The starting design was a 77-residue helical minibinder that lay with its first and fourth helices against ribosomal RNA small subunit methyltransferase A from unclassified Candidatus Aminicenantes. All structures and outcomes described here came from computational prediction, and none was measured.

Target sequence: MIKTRRQILGQHFLHNRGILEKIVRAVDPGKNELVIEIGPGRGALTFSLAERAGRVVALERDGRLVPALRERAASNLEVIEADALRVSFQDIVDRHPGFEGRVKLAGNLPYSISSPLLFKVLERPELFSLCVFLLQKEFARRLCAQAGSKLFAPLSILVQNHFEARILFAVSPASFSPPPRVDSALVRLLKRKKPLAVPEDEAGYGLYLQAAFRQRRKTLWNNLAAAGFSRTSLQAAFLRLGLDSRLRAEALPAEGHARLFEVLSTTVPKRSNIP

Starting binder: MSEAFAALREYARAVYRFYRRGGSEEEVDRLARELDRAAERFPEVAEELRGLKRLLRRIYSGEAGWSDFYRLFLDHQ

Structure prediction before any mutation:
């Protein structure tokens, strides 16, 4: 089967008017707000967002789609030919002063960029009051997964630390042209006023999470020990927090991971005895 | 192998402290050398250790973003 440019770029254009209206309602754009739209396509959401928002900046990677979008754009809609993974969201916000704290991110995301885009959001989560994404359903389930689920993962923890994450509804392939192979889901990420955890050592927390989930079939304890956390530190931390040594990482809630990392990080290591 | 990841964790903490808490660049350099030695001793993880060492420096210098750090970790989840 020969792939079209749409298939190569991962373009699936949403055409269901009822679903489009639900998505705009989920974004809930206001006249004092900036909406950054990723992948406007043919503008199915774009112009409805621009009717309600104070400003819309739409990022479109396919340059063939840009002229038609610009031709229809009102003065409050800017269309930029760009790869959303390569732009600076901070620079976009800085060019539109007066919207700080009132910026929303929305998009019908190509499935290949969903994970990278979420990590990019995590670079500056404070930029966004709300994110609304149409995602592959299984990825959305992982993103919104709770402890106890096989889908619970470091991405779940990192995103949910900053955002209340919820699947609003599923969308069948029939609602797109061309239809994707799997169901989609609309996800809402609502920025928390305060993150659930404030690990100032971001790299340390990332390394902790990578270690904790490195081998899902192993206990949390064994994964952390293999990553070089001392057995003395692990024993003290597990006792203090009342954790079972047979616990797996996927069974520990996000708050528990943050607490465990905090306790492990505040344990004073012994002075080096190396001559 | 756990020694290698302990070295990485200590290096990461030293880089964080140097850039955010007034920590010592000398300590960063010392722990970078310890991490290099660990990479030589444990070839099965050497590329991972060296890659993360370089990435953390680039993030704090502004040459890379935290998304690159998270992608490196979460490609395996």
């Amino acid at each position: 089967m020969i792939k079209t440019r749409r298939q190569i770029l991962g373009q699936h254009f949403l055409h269901n008017r009822g679903i489009l209206e639900k998505i705009v309602r989920a974004v809930d754009p206001g006249k004092n707000e900036l909406v950054i739209e990723i992948g406007p396509g043919r503008g199915a959401l774009t112009f409805s967002l621009a009717e309600r928002a104070g400003r819309v900046v739409a990022l479109e990677r396919d340059g063939r789609l840009v002229p038609a979008l610009r031709e229809r754009a009102a003065s409050n809609l800017e269309v930029i030919e760009a790869d959303a993974l390569r732009v600076s969201f901070q620079d976009i916000v800085d060019r539109h002063p007066g919207f700080e704290g009132r910026v929303k991110l929305a998009g019908n995301l190509p499935y290949s960029i969903s994970s990278p885009l979420l990590f990019k959001v995590l670079e500056r989560p404070e930029l966004f009051s709300l994110c609304v994404f149409l995602l592959q359903k299984e990825f959305a389930r992982r993103l919104c997964a709770q402890a106890g689920s096989k889908l619970f993962a470091p991405l779940s923890i990192l995103v949910q630390n900053h955002f209340e994450a919820r699947i609003l509804f599923a969308v069948s392939p029939a609602s797109f042209s061309p239809p994707p192979r799997v169901d989609s889901a609309l996800v809402r990420l609502l920025k928390r006023k305060k993150p659930l955890a404030v690990p100032e050592d971001e790299a340390g927390y990332g390394l902790y999470l990578q270690a904790a989930f490195r081998q899902r079939r192993k206990t949390l304890w064994n994964n952390l020990a293999a990553a070089g956390f001392s057995r003395t530190s692990l024993q003290a931390a597990f006792l203090r927090l009342g954790l079972d040594s047979r616990l797996r990482a996927e069974a520990l809630p996000a708050e528990g991971h943050a607490r465990l990392f905090e306790v492990l990080s505040t344990t004073v290591p012994k002075r080096s005895n190396i001559p | 192998m756990s020694e290698a990841f302990a070295a990485l964790r200590e290096y990461a903490r030293a880089v964080y402290r140097f850039y955010r808490r007034g920590g010592s660049e000398e300590e960063v350099d010392r722990l970078a050398r310890e991490l290099d030695r660990a990479a030589e001793r444990f070839p099965e993880v050497a590329e991972e250790l060296r890659g993360l060492k370089r990435l953390l420096r680039r993030i704090y210098s502004g040459e890379a973003g935290w998304s690159d750090f998270y992608r490196l970790f979460l490609d395996h989840q």

On binder helix 4, Y70 lay against target F119, L122 and L158, while W66 and S67 hydrogen-bonded to target E123. Binder L8, F69 and F73 gathered around target L207. Helix 1 ran from target A227 and G228 to the acidic E200 and D201, and helix 3 supplied a salt bridge from binder E48 to target R214. Each mutant was built on the best design so far and compared with it.

A12S, in helix 1, sharply reduced predicted engagement and left no reliable pose. The alanine had only grazed target A203 and L207, but a hydroxyl may be costly in such nonpolar surroundings, and serine is less suited to a helix.

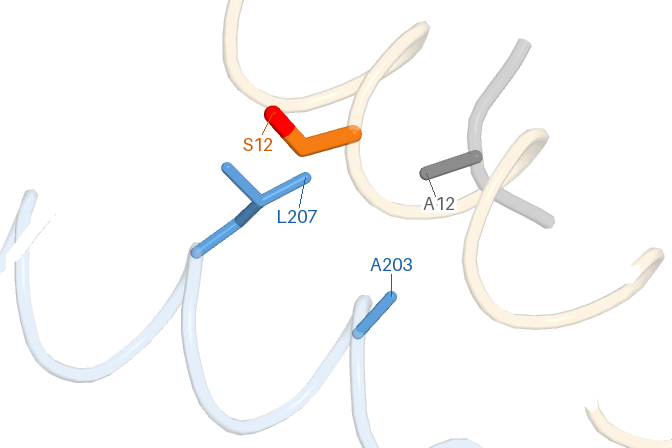
A12S laid onto the earlier pose near target A203 and L207, with the old side chain gray, the new one orange and target residues blue. In every panel, a dashed line is a polar contact in that particular model; the description keeps to bonds found in a majority of the models.

F73N, in helix 4, was a step backward in predicted binding. The ring had covered target L207 and Q210, whereas asparagine reached only Q210, and the binder shifted. Losing nonpolar cover over the leucine was a plausible cause.

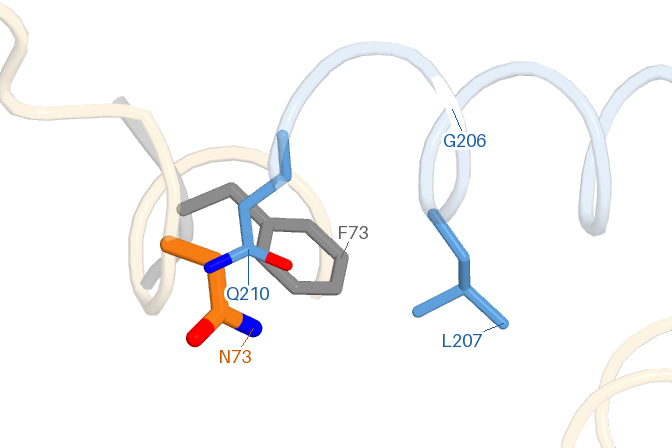
F73N beside target G206, L207 and Q210.

Q77D, at the C-terminus, likely left complex formation about as favorable as before. It exchanged packing on target P154 for a salt bridge to target R216, perhaps an even trade. The glutamine was retained.

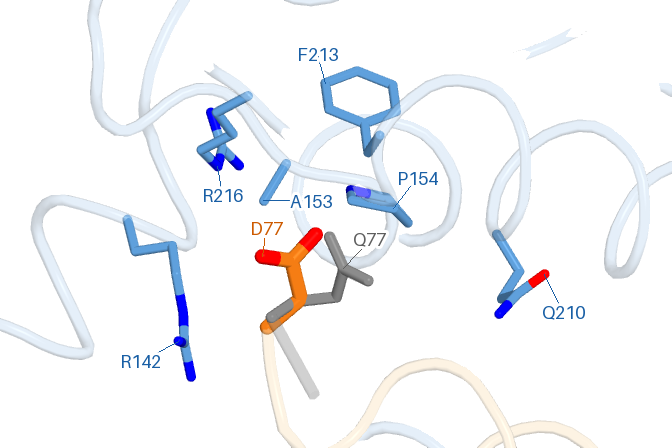
Q77D with target P154, R216 and neighboring residues.

With Y70R, predicted engagement fell steeply and no dependable pose emerged. The tyrosine had rested on target F119, L122 and L158, a hydrophobic patch that probably could not accommodate a charge in place of an aromatic ring.

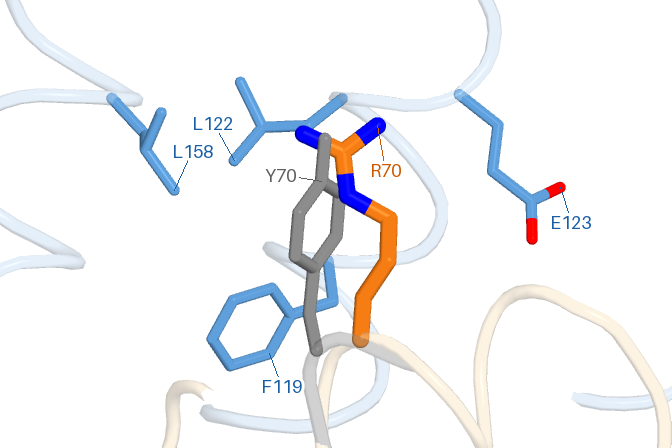
Y70R among target F119, L122, E123 and L158.

E48R was a large setback in modelled binding, again without a trustworthy pose. The change removed the salt bridge to target R214 and presumably set two positive charges against each other.

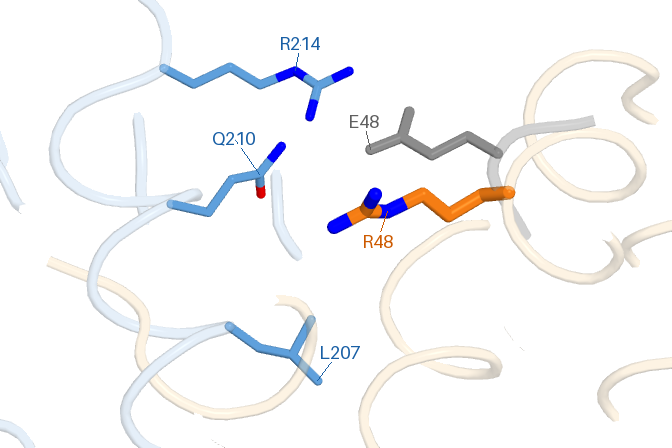
E48R laid onto the earlier pose near target L207, Q210 and R214.

Y16R, in helix 1, likely favored complex formation and became the best design so far. The tyrosine had hydrogen-bonded to target E200 and touched D201. Arginine formed a salt bridge with target E202, suggesting that this acidic stretch preferred a cation. The pose also shifted, bringing binder F5 off target A227 and onto L207 and F229.

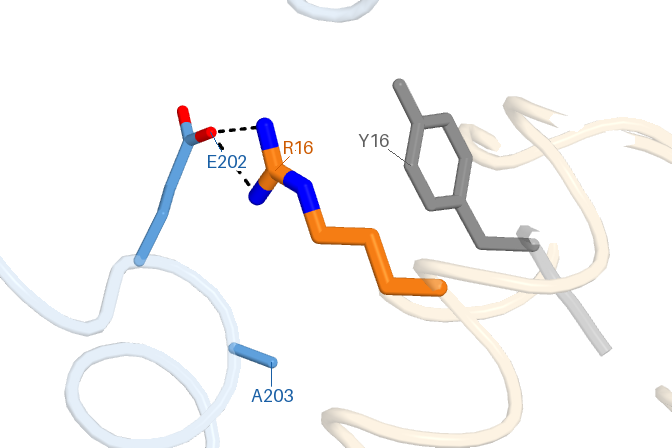
Y16R near target E202 and A203, with the old binder laid onto the new pose.

R71M, in helix 4, improved predicted engagement and was carried forward. Methionine kept the arginine's contacts with target P116 and F119 and added S115, although binder L74 and D75 lost touch with F119. A flexible, uncharged side chain seemed a better match for this largely nonpolar surface.

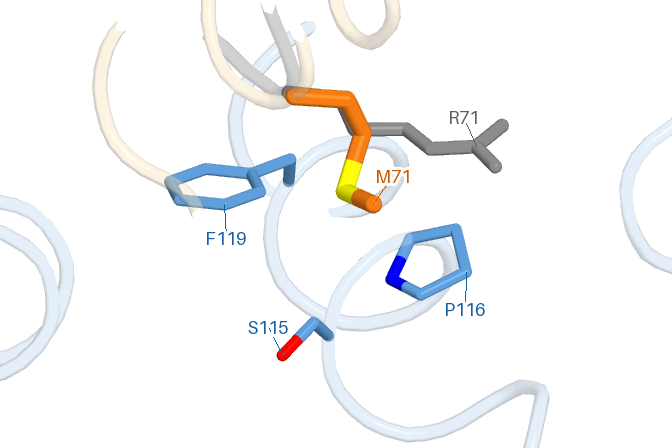
R71M against target S115, P116 and F119.

S2G/R9Y/L74Y was a long step backward in predicted binding. Near the N-terminus, glycine moved a backbone hydrogen bond from target G228 to A226. Binder Y9 gave up the arginine's salt bridge to target D201 and reached F261 and S265. Binder Y74 lost the leucine's contact with target L209 but added F119, L158 and a hydrogen bond to the G206 backbone. The pose shifted, and the loss could not be assigned to any one change.

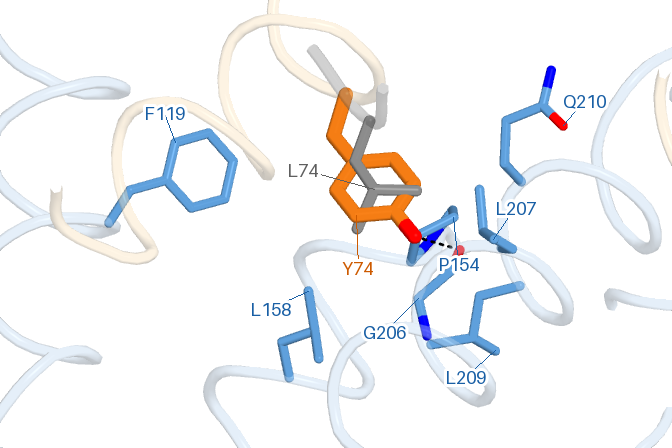
L74Y surrounded by target F119, P154, L158, G206, L207, L209 and Q210.

G65H, in the loop before helix 4, likely disfavored complex formation strongly. Glycine had only brushed target E123, and histidine made similarly faint contact with E123 and R86. These contacts did not explain the loss, though the loop may have needed glycine's conformational freedom.

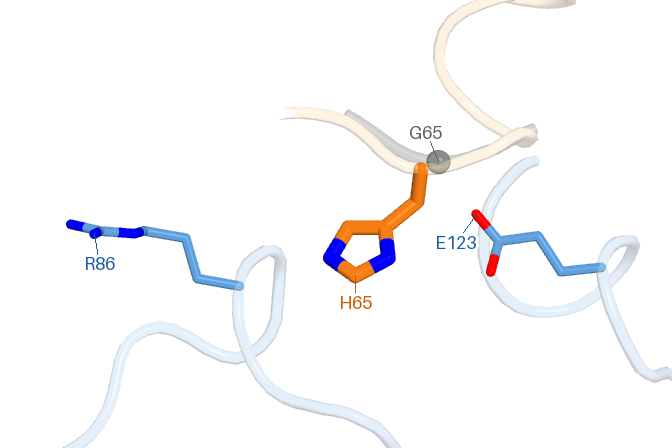
G65H near target R86 and E123.

F5H/E48F/W66V greatly reduced predicted engagement and gave no credible pose. It replaced a ring lying on target L207 and F229, the acid paired with target R214, and a tryptophan touching target A203. Any or all of these losses could have been responsible.

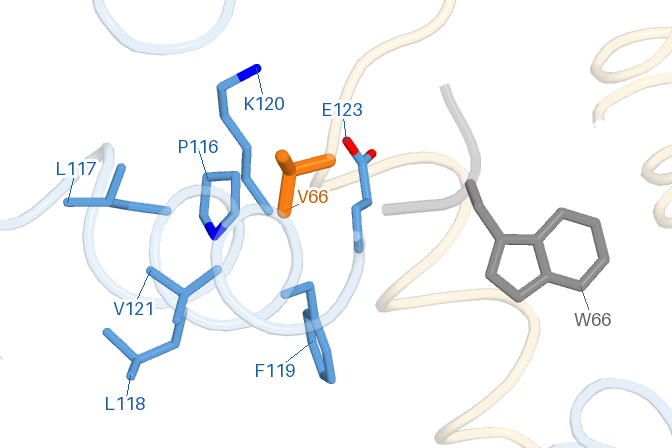
W66V laid onto the earlier pose near target P116 to V121 and E123.

F5M, in helix 1, was neither a gain nor a loss in predicted binding and was not kept. Methionine touched target L207 and F229 just as phenylalanine had, suggesting that this packing did not require an aromatic ring.

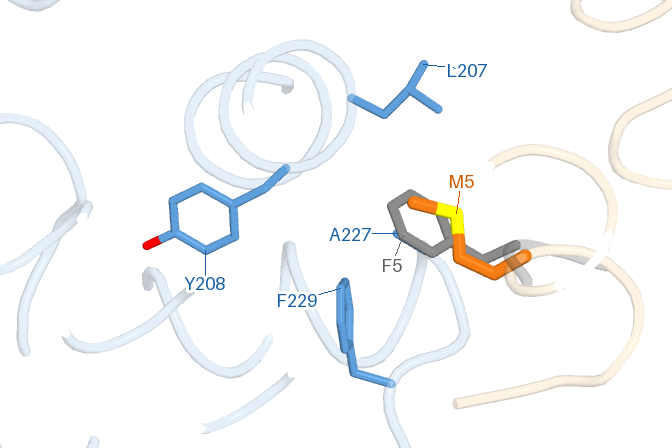
F5M among target L207, Y208, A227 and F229.

R16E likely made complex formation much less favorable. The salt bridge to target E202 disappeared, and the glutamate merely skimmed target A203. The order at this position, arginine above tyrosine and glutamate far below arginine, was consistent with a preference for positive charge.

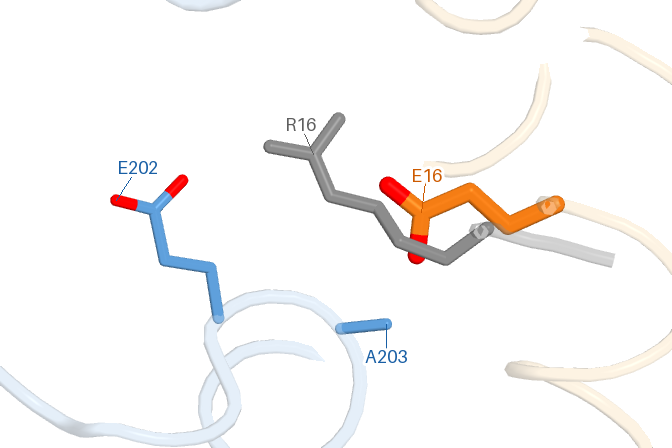
R16E beside target E202 and A203.

F5Y raised predicted engagement and became the best design so far. Phenylalanine had packed against target L207 and F229. Tyrosine lay on A227 and F229 and hydrogen-bonded to the target backbone at L207 and Y208. Neither phenylalanine nor methionine had a hydroxyl to offer, which may explain the advantage.

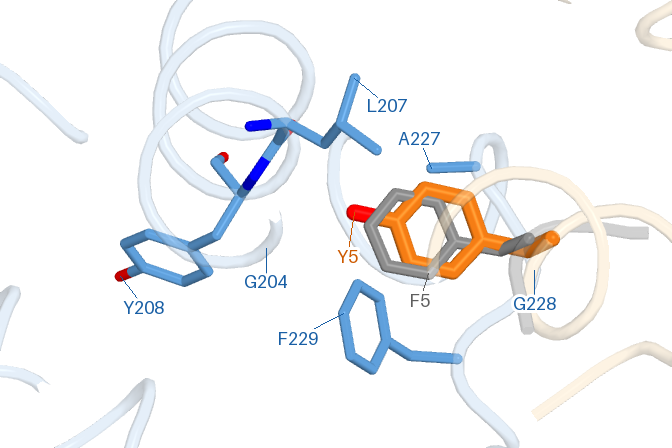
F5Y with target G204, L207, Y208, A227, G228 and F229.

R9Y on its own was a major step backward in modelled binding. The arginine had rested on target G204, while tyrosine turned toward target F229, F261 and P269. The binder shifted, its M1 and Y5 left target F229, and its S2 lost a backbone hydrogen bond to target G228. The new ring may have gained its contacts at its neighbors' expense.

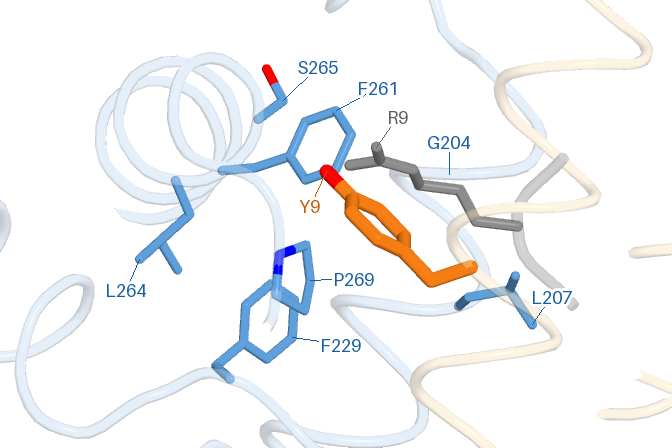
R9Y with target G204, L207, F229, F261, L264, S265 and P269.

F42M, in a binder loop, likely disfavored complex formation by a wide margin, and no pose could be trusted. The phenylalanine had made no consistent contact with the target, so the interface offered no explanation. It may have supported the binder's own fold.

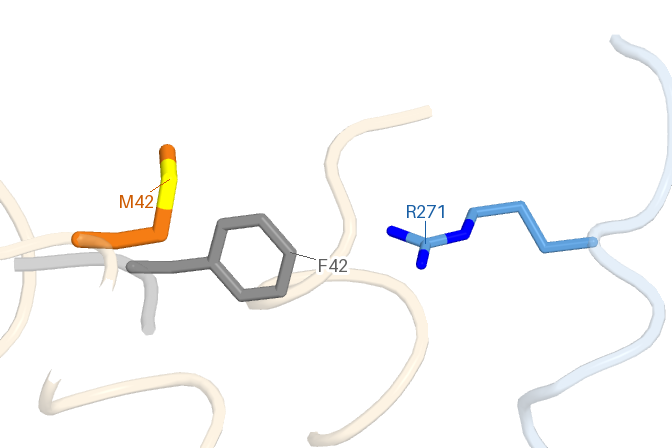
F42M laid onto the earlier pose, with target R271.

Y19W, in helix 1, left predicted engagement comparable and was set aside. The tyrosine had scarcely reached target E123, and the larger tryptophan packed against E123 and R124. Extra contact with these charged residues apparently added little.

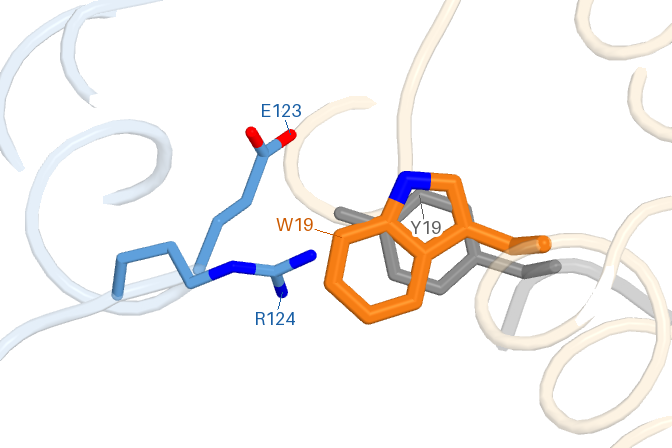
Y19W beside target E123 and R124.

A7Y/R9Y/L35I was an improvement in predicted binding and was adopted. In helix 1, Y7 packed against and hydrogen-bonded to target R271, where alanine had made no steady contact. Binder Y9 kept the arginine's contact with target G204, added L207, and hydrogen-bonded to the Y208 backbone, a bond that binder Y5 lost. Position 35, in helix 2, stayed clear of the target as either residue. Since R9Y alone had done badly, its companions probably allowed the ring to settle differently, but their separate contributions were unknown.

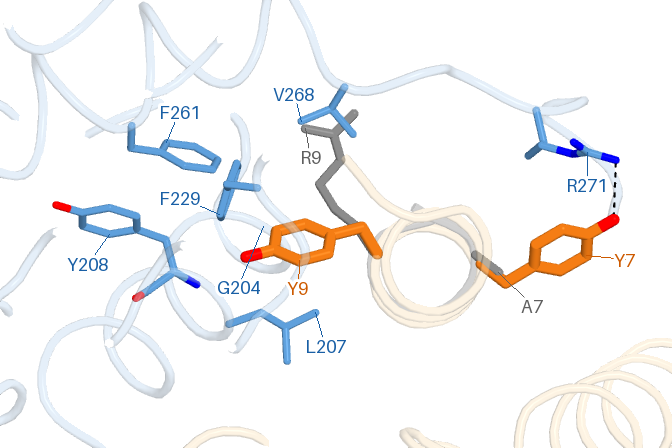
R9Y and A7Y with target G204, L207, Y208, F229, F261, V268 and R271.

The best design overall thus carried F5Y/A7Y/R9Y/Y16R/L35I/R71M. Its predicted binding was far better than that of the start, and its interface was modelled with confidence.

Final binder: MSEAYAYLYEYARAVRRFYRRGGSEEEVDRLAREIDRAAERFPEVAEELRGLKRLLRRIYSGEAGWSDFYMLFLDHQ

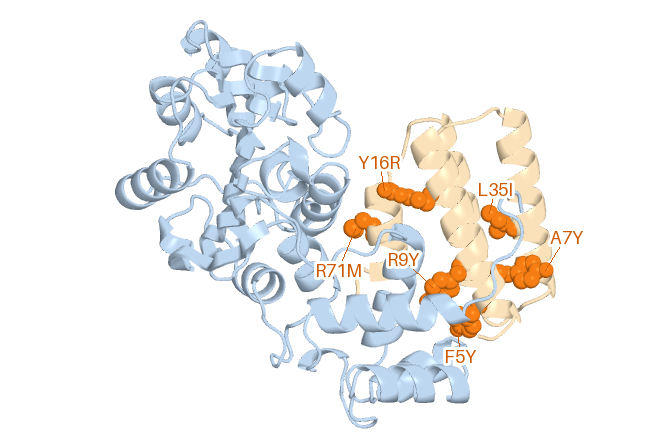
The final complex, with the target pale blue, the binder pale orange and side chains that differ from the start as orange spheres.

The predictions favored a binder that covered two nonpolar regions of this target and matched the charges beside them. Around target L207, that meant hydrophobic L8, F69 and F73 on the binder, with a small alanine at position 12. Over target P116, F119 and L158, it meant aromatic Y70 and uncharged M71. Binder position 16 did best with a cation facing target E202, and position 48 with an acid facing target R214, while W66 and S67 kept their hydrogen bonds to target E123 in the final model. Tyrosine was preferred at binder position 5, although its backbone hydrogen bonds did not persist, and tyrosine at position 9 was favored only alongside Y7 and I35.

The predictions weighed against polar or charged replacements over the nonpolar patches, against reversing either charge pair, and against the changes tried at binder G65 and F42, despite their minimal contact with the target. New peripheral contacts from binder positions 19 and 77 brought no predicted gain.